The target is a Csu type fimbrial protein from Acinetobacter: MKTSNAKFFNKLAFVATVALVTGTGISAQAAGTQSATMSLSTQVVANCTISADTLTVSGYDPIVAHKTAHFDQKSNVNVTCTNGSPVTITLNDGQNDGRQLKFGNDKYLDYELYSNDTRTAVWGNTDLTGVETTGTGLAQEFPVYMRVPAGQNVPAGTYTDVVTAVVTF

The starting design is a 67-residue minibinder: MTAREKIREIRKETLKALDEYFRKMKELKGKDDKKMEELAKEYFKKFEEYFKERMELIEERNEEDAQ

Co-folded model of the target and the binder:
Amino acid sequence: MKTSNAKFFNKLAFVATVALVTGTGISAQAAGTQSATMSLSTQVVANCTISADTLTVSGYDPIVAHKTAHFDQKSNVNVTCTNGSPVTITLNDGQNDGRQLKFGNDKYLDYELYSNDTRTAVWGNTDLTGVETTGTGLAQEFPVYMRVPAGQNVPAGTYTDVVTAVVTF
Amino acid sequence: MTAREKIREIRKETLKALDEYFRKMKELKGKDDKKMEELAKEYFKKFEEYFKERMELIEERNEEDAQ
Repeated sequence: MKTSNAKFFNKLAFVATVALVTGTGISAQAAGTQSATMSLSTQVVANCTISADTLTVSGYDPIVAHKTAHFDQKSNVNVTCTNGSPVTITLNDGQNDGRQLKFGNDKYLDYELYSNDTRTAVWGNTDLTGVETTGTGLAQEFPVYMRVPAGQNVPAGTYTDVVTAVVTF
Repeated sequence: MTAREKIREIRKETLKALDEYFRKMKELKGKDDKKMEELAKEYFKKFEEYFKERMELIEERNEEDAQ
């Protein structure tokens, strides 16, 4: 292994491995030929990218529209992971001490995020409560089902939170 | 404990139960379909009960915030 000196004139060279292919066709020539094989190798690293669409709570009305009906919304988390890599996608609890949106210093609106359309499986922050998939090398979209429960008597305002989506591979 | 704190705690209980559900379902997969069905019914009832409790705590929080 070449060690780098304090000066950075040399870079680590990529080593590529040519897989040995056993074949049955060998050509010989009268003038004589000589051949050699070069073994090349490389490593394909597992990697992922992740993004999350913004969720905006607009029009939550606990007096009329959402007095008894929940405010339900949908968004997406998008990942692109190395083909064949097992991955888990988790959502943290947000920045307001659990799943709650905040307005000002002391006003909170309870919400939750689910991995299923019937909103029974909370999308959580552990391997088992996360979403498991296998990378395809292509973009994969995973719906996030949001619910703001009905009947929350909170002052008017703009309520926000920030949830971090993490892909573990 | 305030209603807000109780809401946070019931959410932790819900997540713990969901984690236990998935762990138990993975252990039963391919081995006992009847037990899997019974487990699903048991835990979905728990999730419904936790959600009802969360809704009751929201009412309690509404009252606390009004004072």

The site consists largely of loops and strands. Binder helix 1 runs from the target's charged Asp93, Arg99 and Glu112 past Val122 to Leu128 and Thr129. Helix 2 meets target His70, Asp110, Glu112 and the stretch from Arg147 to Asn153. Throughout, residues numbered 70 or above are the target's, and lower numbers are the binder's.

All structures and effects on binding described here are computed, not measured. Each mutant is built on and compared with the reference, the best design so far.

## Arg4Phe and Asp19His

In helix 1, Arg4 rests against target Tyr108, while Asp19 hydrogen-bonds to Thr126 and contacts Leu128. With both replaced, predicted affinity is lower, and the starting design remains the reference. The mutant cannot be placed reliably on the target, and the effects of the two substitutions cannot be separated.

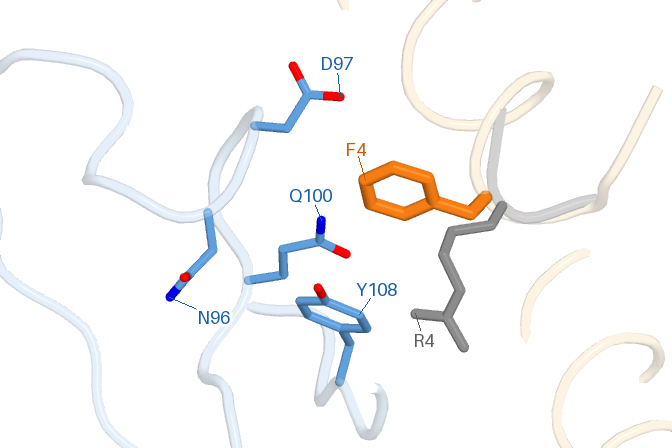
Arg4Phe laid onto the reference pose, with the old side chain gray, the new one orange, and target Asn96, Asp97, Gln100 and Tyr108 blue. Dashes in these pictures mark polar contacts in a single prediction; the text follows the consensus of the predictions, so the two can differ.

## Asp19Glu

This substitution lengthens the acidic side chain beside target Thr126 and Leu128 by one methylene. Predicted affinity rises sharply, and the mutant becomes the reference. Glu19 keeps the hydrogen bond and lies against Thr126, Leu128 and Thr129. Its extra reach probably allows closer packing without sacrificing the polar contact.

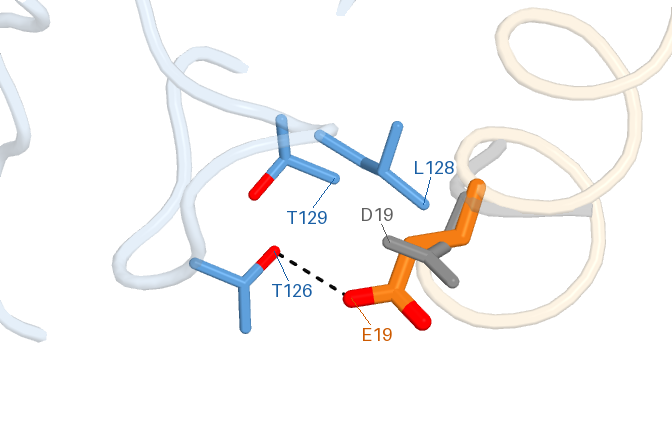
Asp19Glu beside target Thr126, Leu128 and Thr129.

## Arg11Glu and Lys26Ile

On helix 1, Arg11 forms salt bridges with target Asp93 and Glu112 while lying against the like-charged Arg99, and Lys26 pairs with Glu132. Predicted affinity falls steeply, so neither substitution is kept. No dependable binding geometry emerges. A carboxylate facing two target acids is plausibly repelled, although losing the Lys26 charge may also contribute.

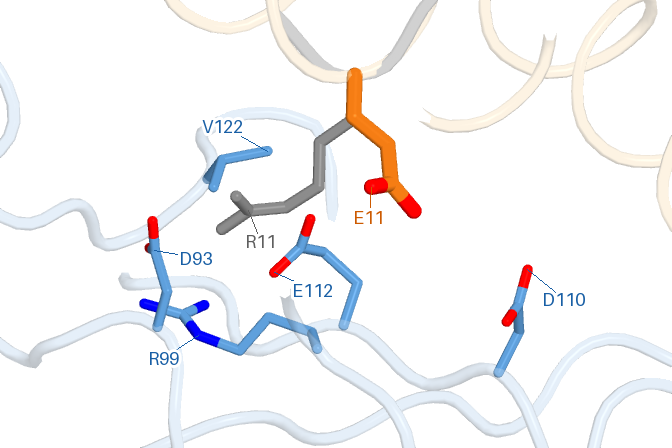
Arg11Glu laid onto the reference pose, near target Asp93, Arg99 and Glu112.

## Asn62Gln

Near the end of helix 2, Asn62 hydrogen-bonds to the backbone of target Gly151 and Asn153. With glutamine, predicted affinity is much lower, and asparagine stays. The mutant's placement is uncertain, but backbone partners offer little freedom of adjustment, so the longer amide may overshoot them.

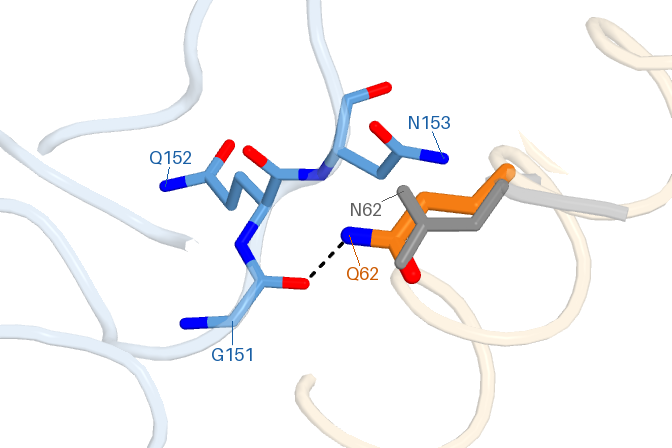
Asn62Gln with target Gly151, Gln152 and Asn153.

## Phe22Lys

Phe22, in helix 1, only grazes target Ala121 and Leu128. The modelled interface improves with lysine, which is carried forward. Lys22 lies along Leu128 and hydrogen-bonds to the backbone of Leu128 and Gly130. Nearby, binder Leu15 gains contact with Thr129 as Leu18 loses Ala121. An amine that reaches backbone carbonyls seems to suit this spot better than a loosely seated ring.

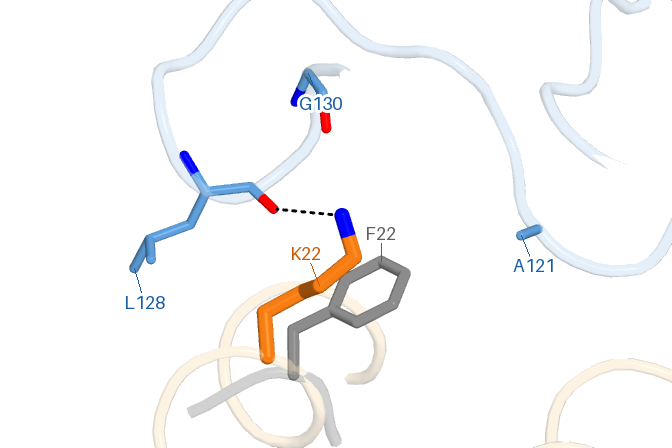
Phe22Lys near target Ala121, Leu128 and Gly130.

## Ile7Val and Phe44His

Ile7 of helix 1 brushes target Asp110, and Phe44 of helix 2 sits against Thr120. The modelled interface deteriorates markedly, and the pair is discarded. Val7 remains marginal, while His44 scarcely reaches Thr120. Binder Phe51 also loses Pro149, though Arg4 gains Tyr108. Looser packing along helix 2 is a possible cause, but neither substitution is tested alone.

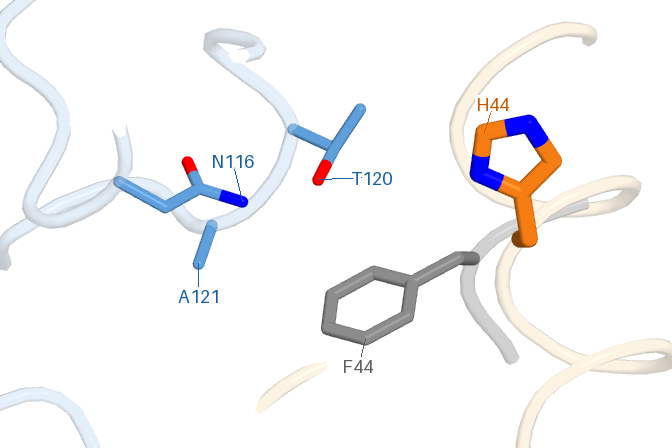
Phe44His with target Asn116, Thr120 and Ala121.

## Arg8Lys

In the reference, Arg8 of helix 1 makes only slight contact with target Asp97. Predicted affinity is essentially unchanged by lysine, and arginine is retained. Lys8 packs against Asp97 and forms a salt bridge, and binder Leu18 regains Ala121. The new ion pair may do little more than repay the cost of shedding water.

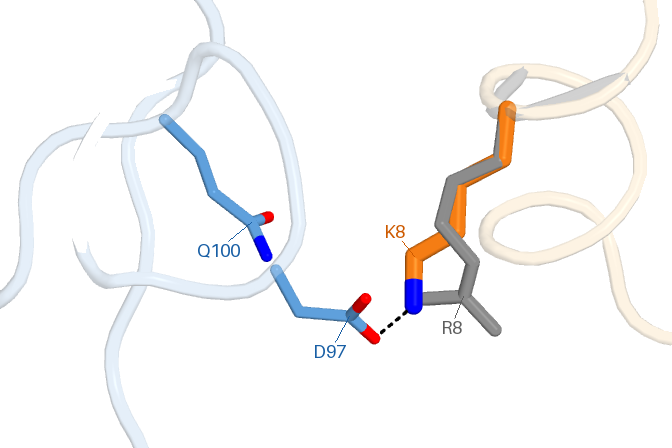
Arg8Lys beside target Asp97 and Gln100.

## Arg11Tyr

Here tyrosine replaces the arginine that bridges target Asp93 and Glu112, with no accompanying change. Predicted affinity is far lower, leaving the reference as it is. No reliable complex is obtained, presumably because a neutral, rigid ring cannot stand in for a positive charge between two acids.

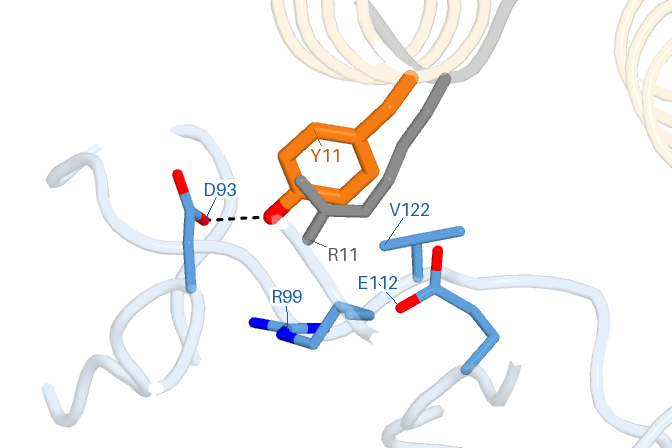
Arg11Tyr among target Asp93, Arg99, Glu112 and Val122.

## Arg61Lys

Arg61, late in helix 2, hydrogen-bonds to target Gln152. With lysine, predicted affinity rises, giving a new reference. Lys61 gives up that bond and only skims Tyr108 and Val154, while binder Arg4 now rests on Gln100 and Tyr108. The local contacts do not explain the gain, which may come indirectly through Arg4.

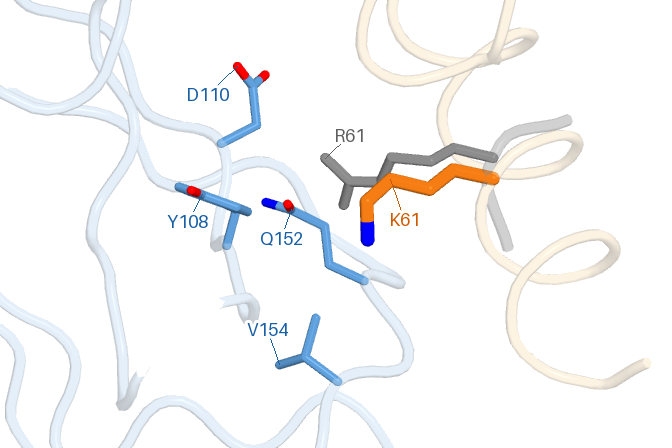
Arg61Lys with target Tyr108, Asp110, Gln152 and Val154.

## Arg23Lys

Arg23 of helix 1 leans on target Leu128. Predicted affinity holds steady with lysine, and the substitution is not adopted. Lys23 has no persistent partner, and binder Lys26 also loses contact with Leu128, suggesting that these peripheral contacts contribute little.

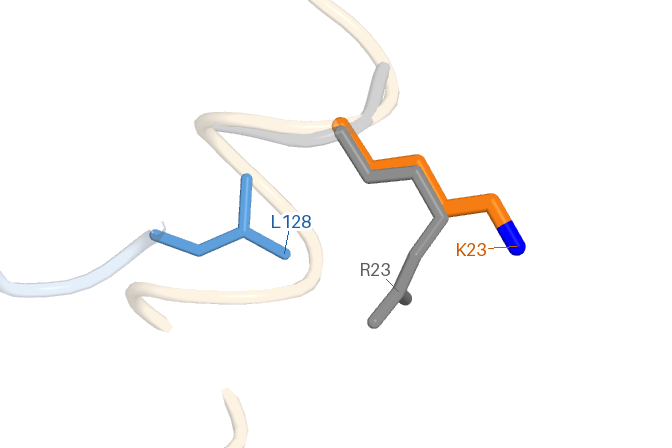
Arg23Lys near target Leu128.

## Phe47Leu

On helix 2, Phe47 lightly touches target Thr120. Leucine leaves predicted affinity about the same, so phenylalanine stays. Leu47 settles against Thr120, and binder Tyr43 gains a hydrogen bond to that residue's backbone. However, Arg11 loses packing with Glu112, and Phe51 with Arg147 and Pro149. The gains and losses may cancel.

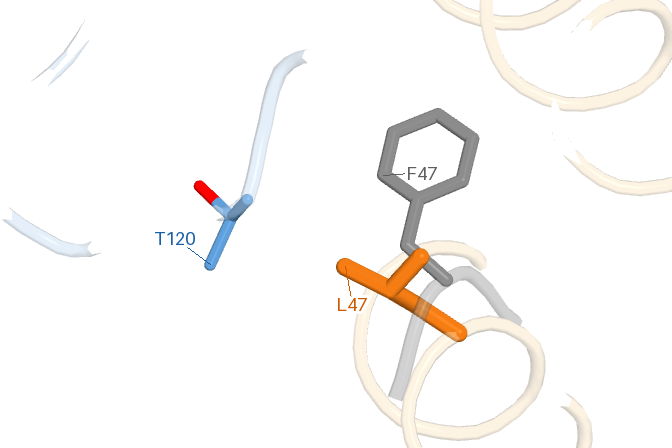
Phe47Leu beside target Thr120.

## Arg54Tyr

Arg54 of helix 2 forms salt bridges with target Asp110 and Glu112 and hydrogen-bonds to the Tyr111 backbone. On its replacement, predicted affinity falls heavily, and the reference stands. Tyr54 hydrogen-bonds to Asp110 and contacts Pro149, but both salt bridges and the backbone bond disappear, along with some helix 1 packing. A hydroxyl appears a poor substitute for a charged group with several donors.

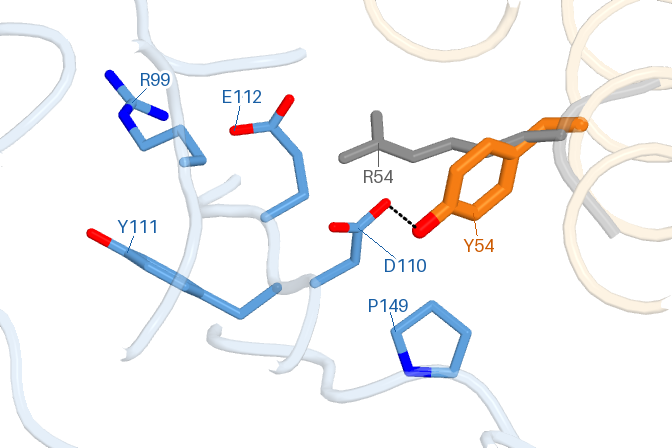
Arg54Tyr among target Asp110, Tyr111, Glu112 and Pro149.

## Arg11Val

A short, branched side chain replaces Arg11, which pairs with target Asp93 and Glu112 and lies against Arg99. The modelled interface deteriorates severely, and arginine is kept. Val11 hardly reaches Glu112, and other helix 1 contacts with Val122 and Leu128 are lost. Together with the glutamate and tyrosine mutants, this suggests a need for both length and positive charge.

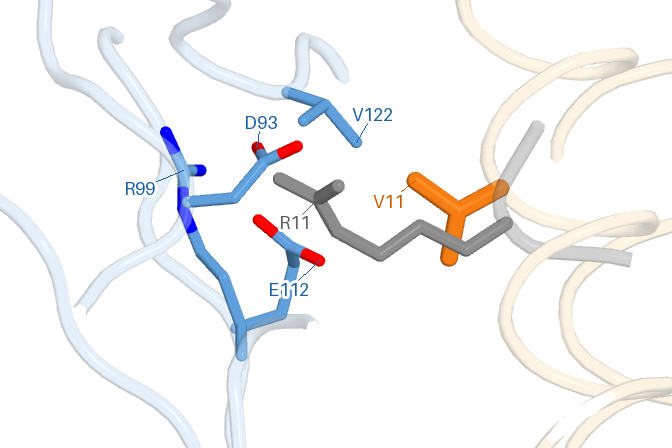
Arg11Val with target Asp93, Arg99, Glu112 and Val122.

## Leu18Tyr and Phe51Trp

Leu18 of helix 1 contacts target Val122 and Thr129, while Phe51 of helix 2 lies against His70, Arg147 and Pro149. Predicted affinity is higher, and both substitutions enter the reference. Tyr18 contacts Ala121 and Thr129, and Trp51 keeps the partners of Phe51. Binder Phe47 now meets Tyr114 and Thr120, and Tyr43 bonds to the Thr120 backbone. The larger rings probably fill the interface better, though neither can be credited alone.

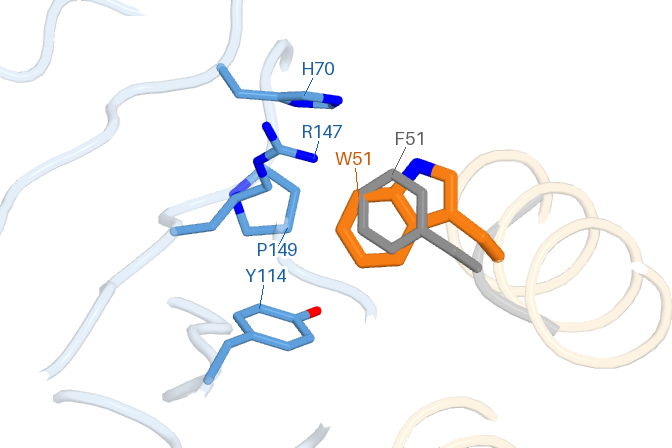
Phe51Trp among target His70, Tyr114, Arg147 and Pro149.

## Phe47Ala

Alanine removes the ring that now rests on target Tyr114 and Thr120. Predicted affinity falls substantially, and Phe47 is retained. Ala47 makes no lasting contact, while binder Arg8 loses packing with Gln100 and Met55 with Pro149. Since leucine is tolerated in an earlier reference, hydrophobic bulk probably matters more here than aromaticity.

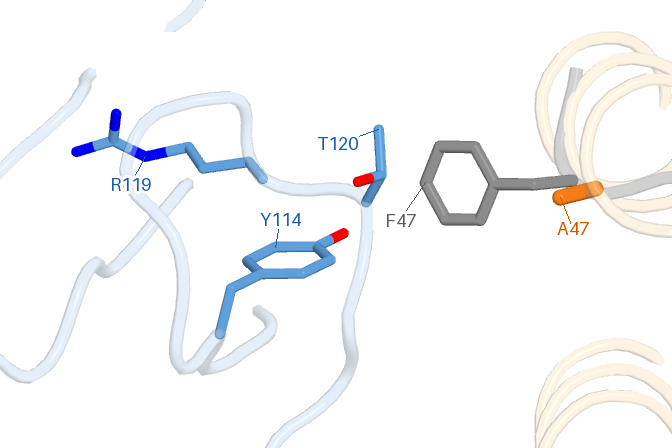
Phe47Ala near target Tyr114, Arg119 and Thr120.

## Tyr43Thr and Phe44Lys

These helix 2 neighbours both engage target Thr120, Tyr43 by a hydrogen bond to its backbone and Phe44 by packing. The double mutant has much lower predicted affinity and is set aside. Neither new side chain holds a target contact, and binder Phe47 loses Tyr114, among other losses. Uncovering the Thr120 loop is the likely cause, with each substitution's share unresolved.

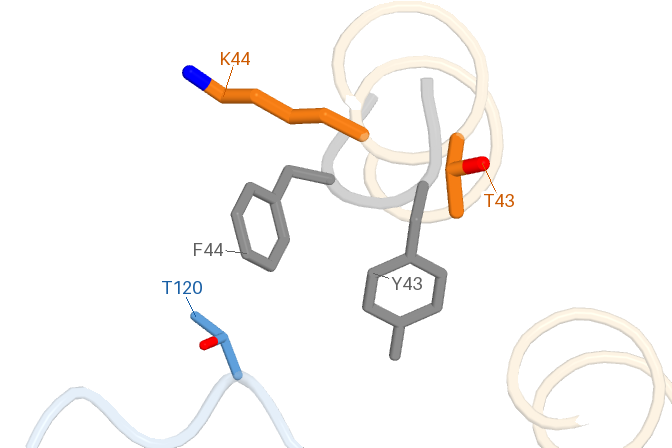
Tyr43Thr and Phe44Lys beside target Thr120.

## What the predictions favor

The best design carries Leu18Tyr, Asp19Glu, Phe22Lys, Phe51Trp and Arg61Lys. Its interface is modelled with confidence, and its predicted affinity is far higher than that of the starting design.

Its sequence is: MTAREKIREIRKETLKAYEEYKRKMKELKGKDDKKMEELAKEYFKKFEEYWKERMELIEEKNEEDAQ

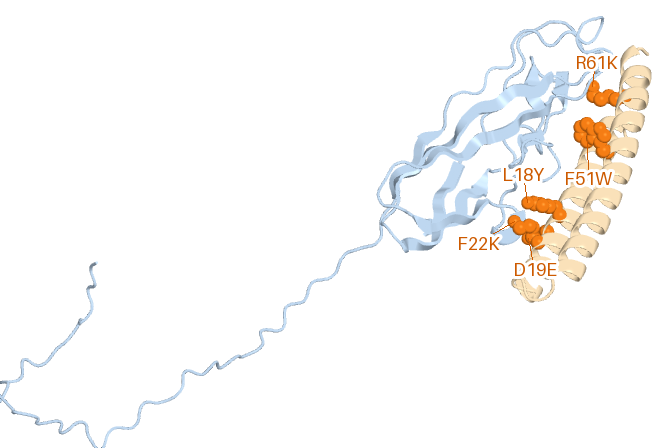
The final complex, with the target pale blue, the binder pale orange and side chains that differ from the start as orange spheres.

The predictions favor arginines at binder positions 11 and 54, facing the target's acidic Asp93, Asp110 and Glu112. Around target Leu128, they favor long polar side chains that both pack and hydrogen-bond, namely glutamate at 19 and lysine at 22. The Thr120 loop appears to need bulky cover from positions 43, 44 and 47, while tyrosine at 18 and tryptophan at 51 are favored as a pair. Near the target's Gly151 to Asn153 loop, asparagine is preferred at 62 and lysine at 61. Positions 8 and 23 accept either arginine or lysine.

The changes to avoid, on these predictions, are removing the positive charge at 11 or 54, lengthening the amide at 62, and stripping the large hydrophobic side chains that face Thr120.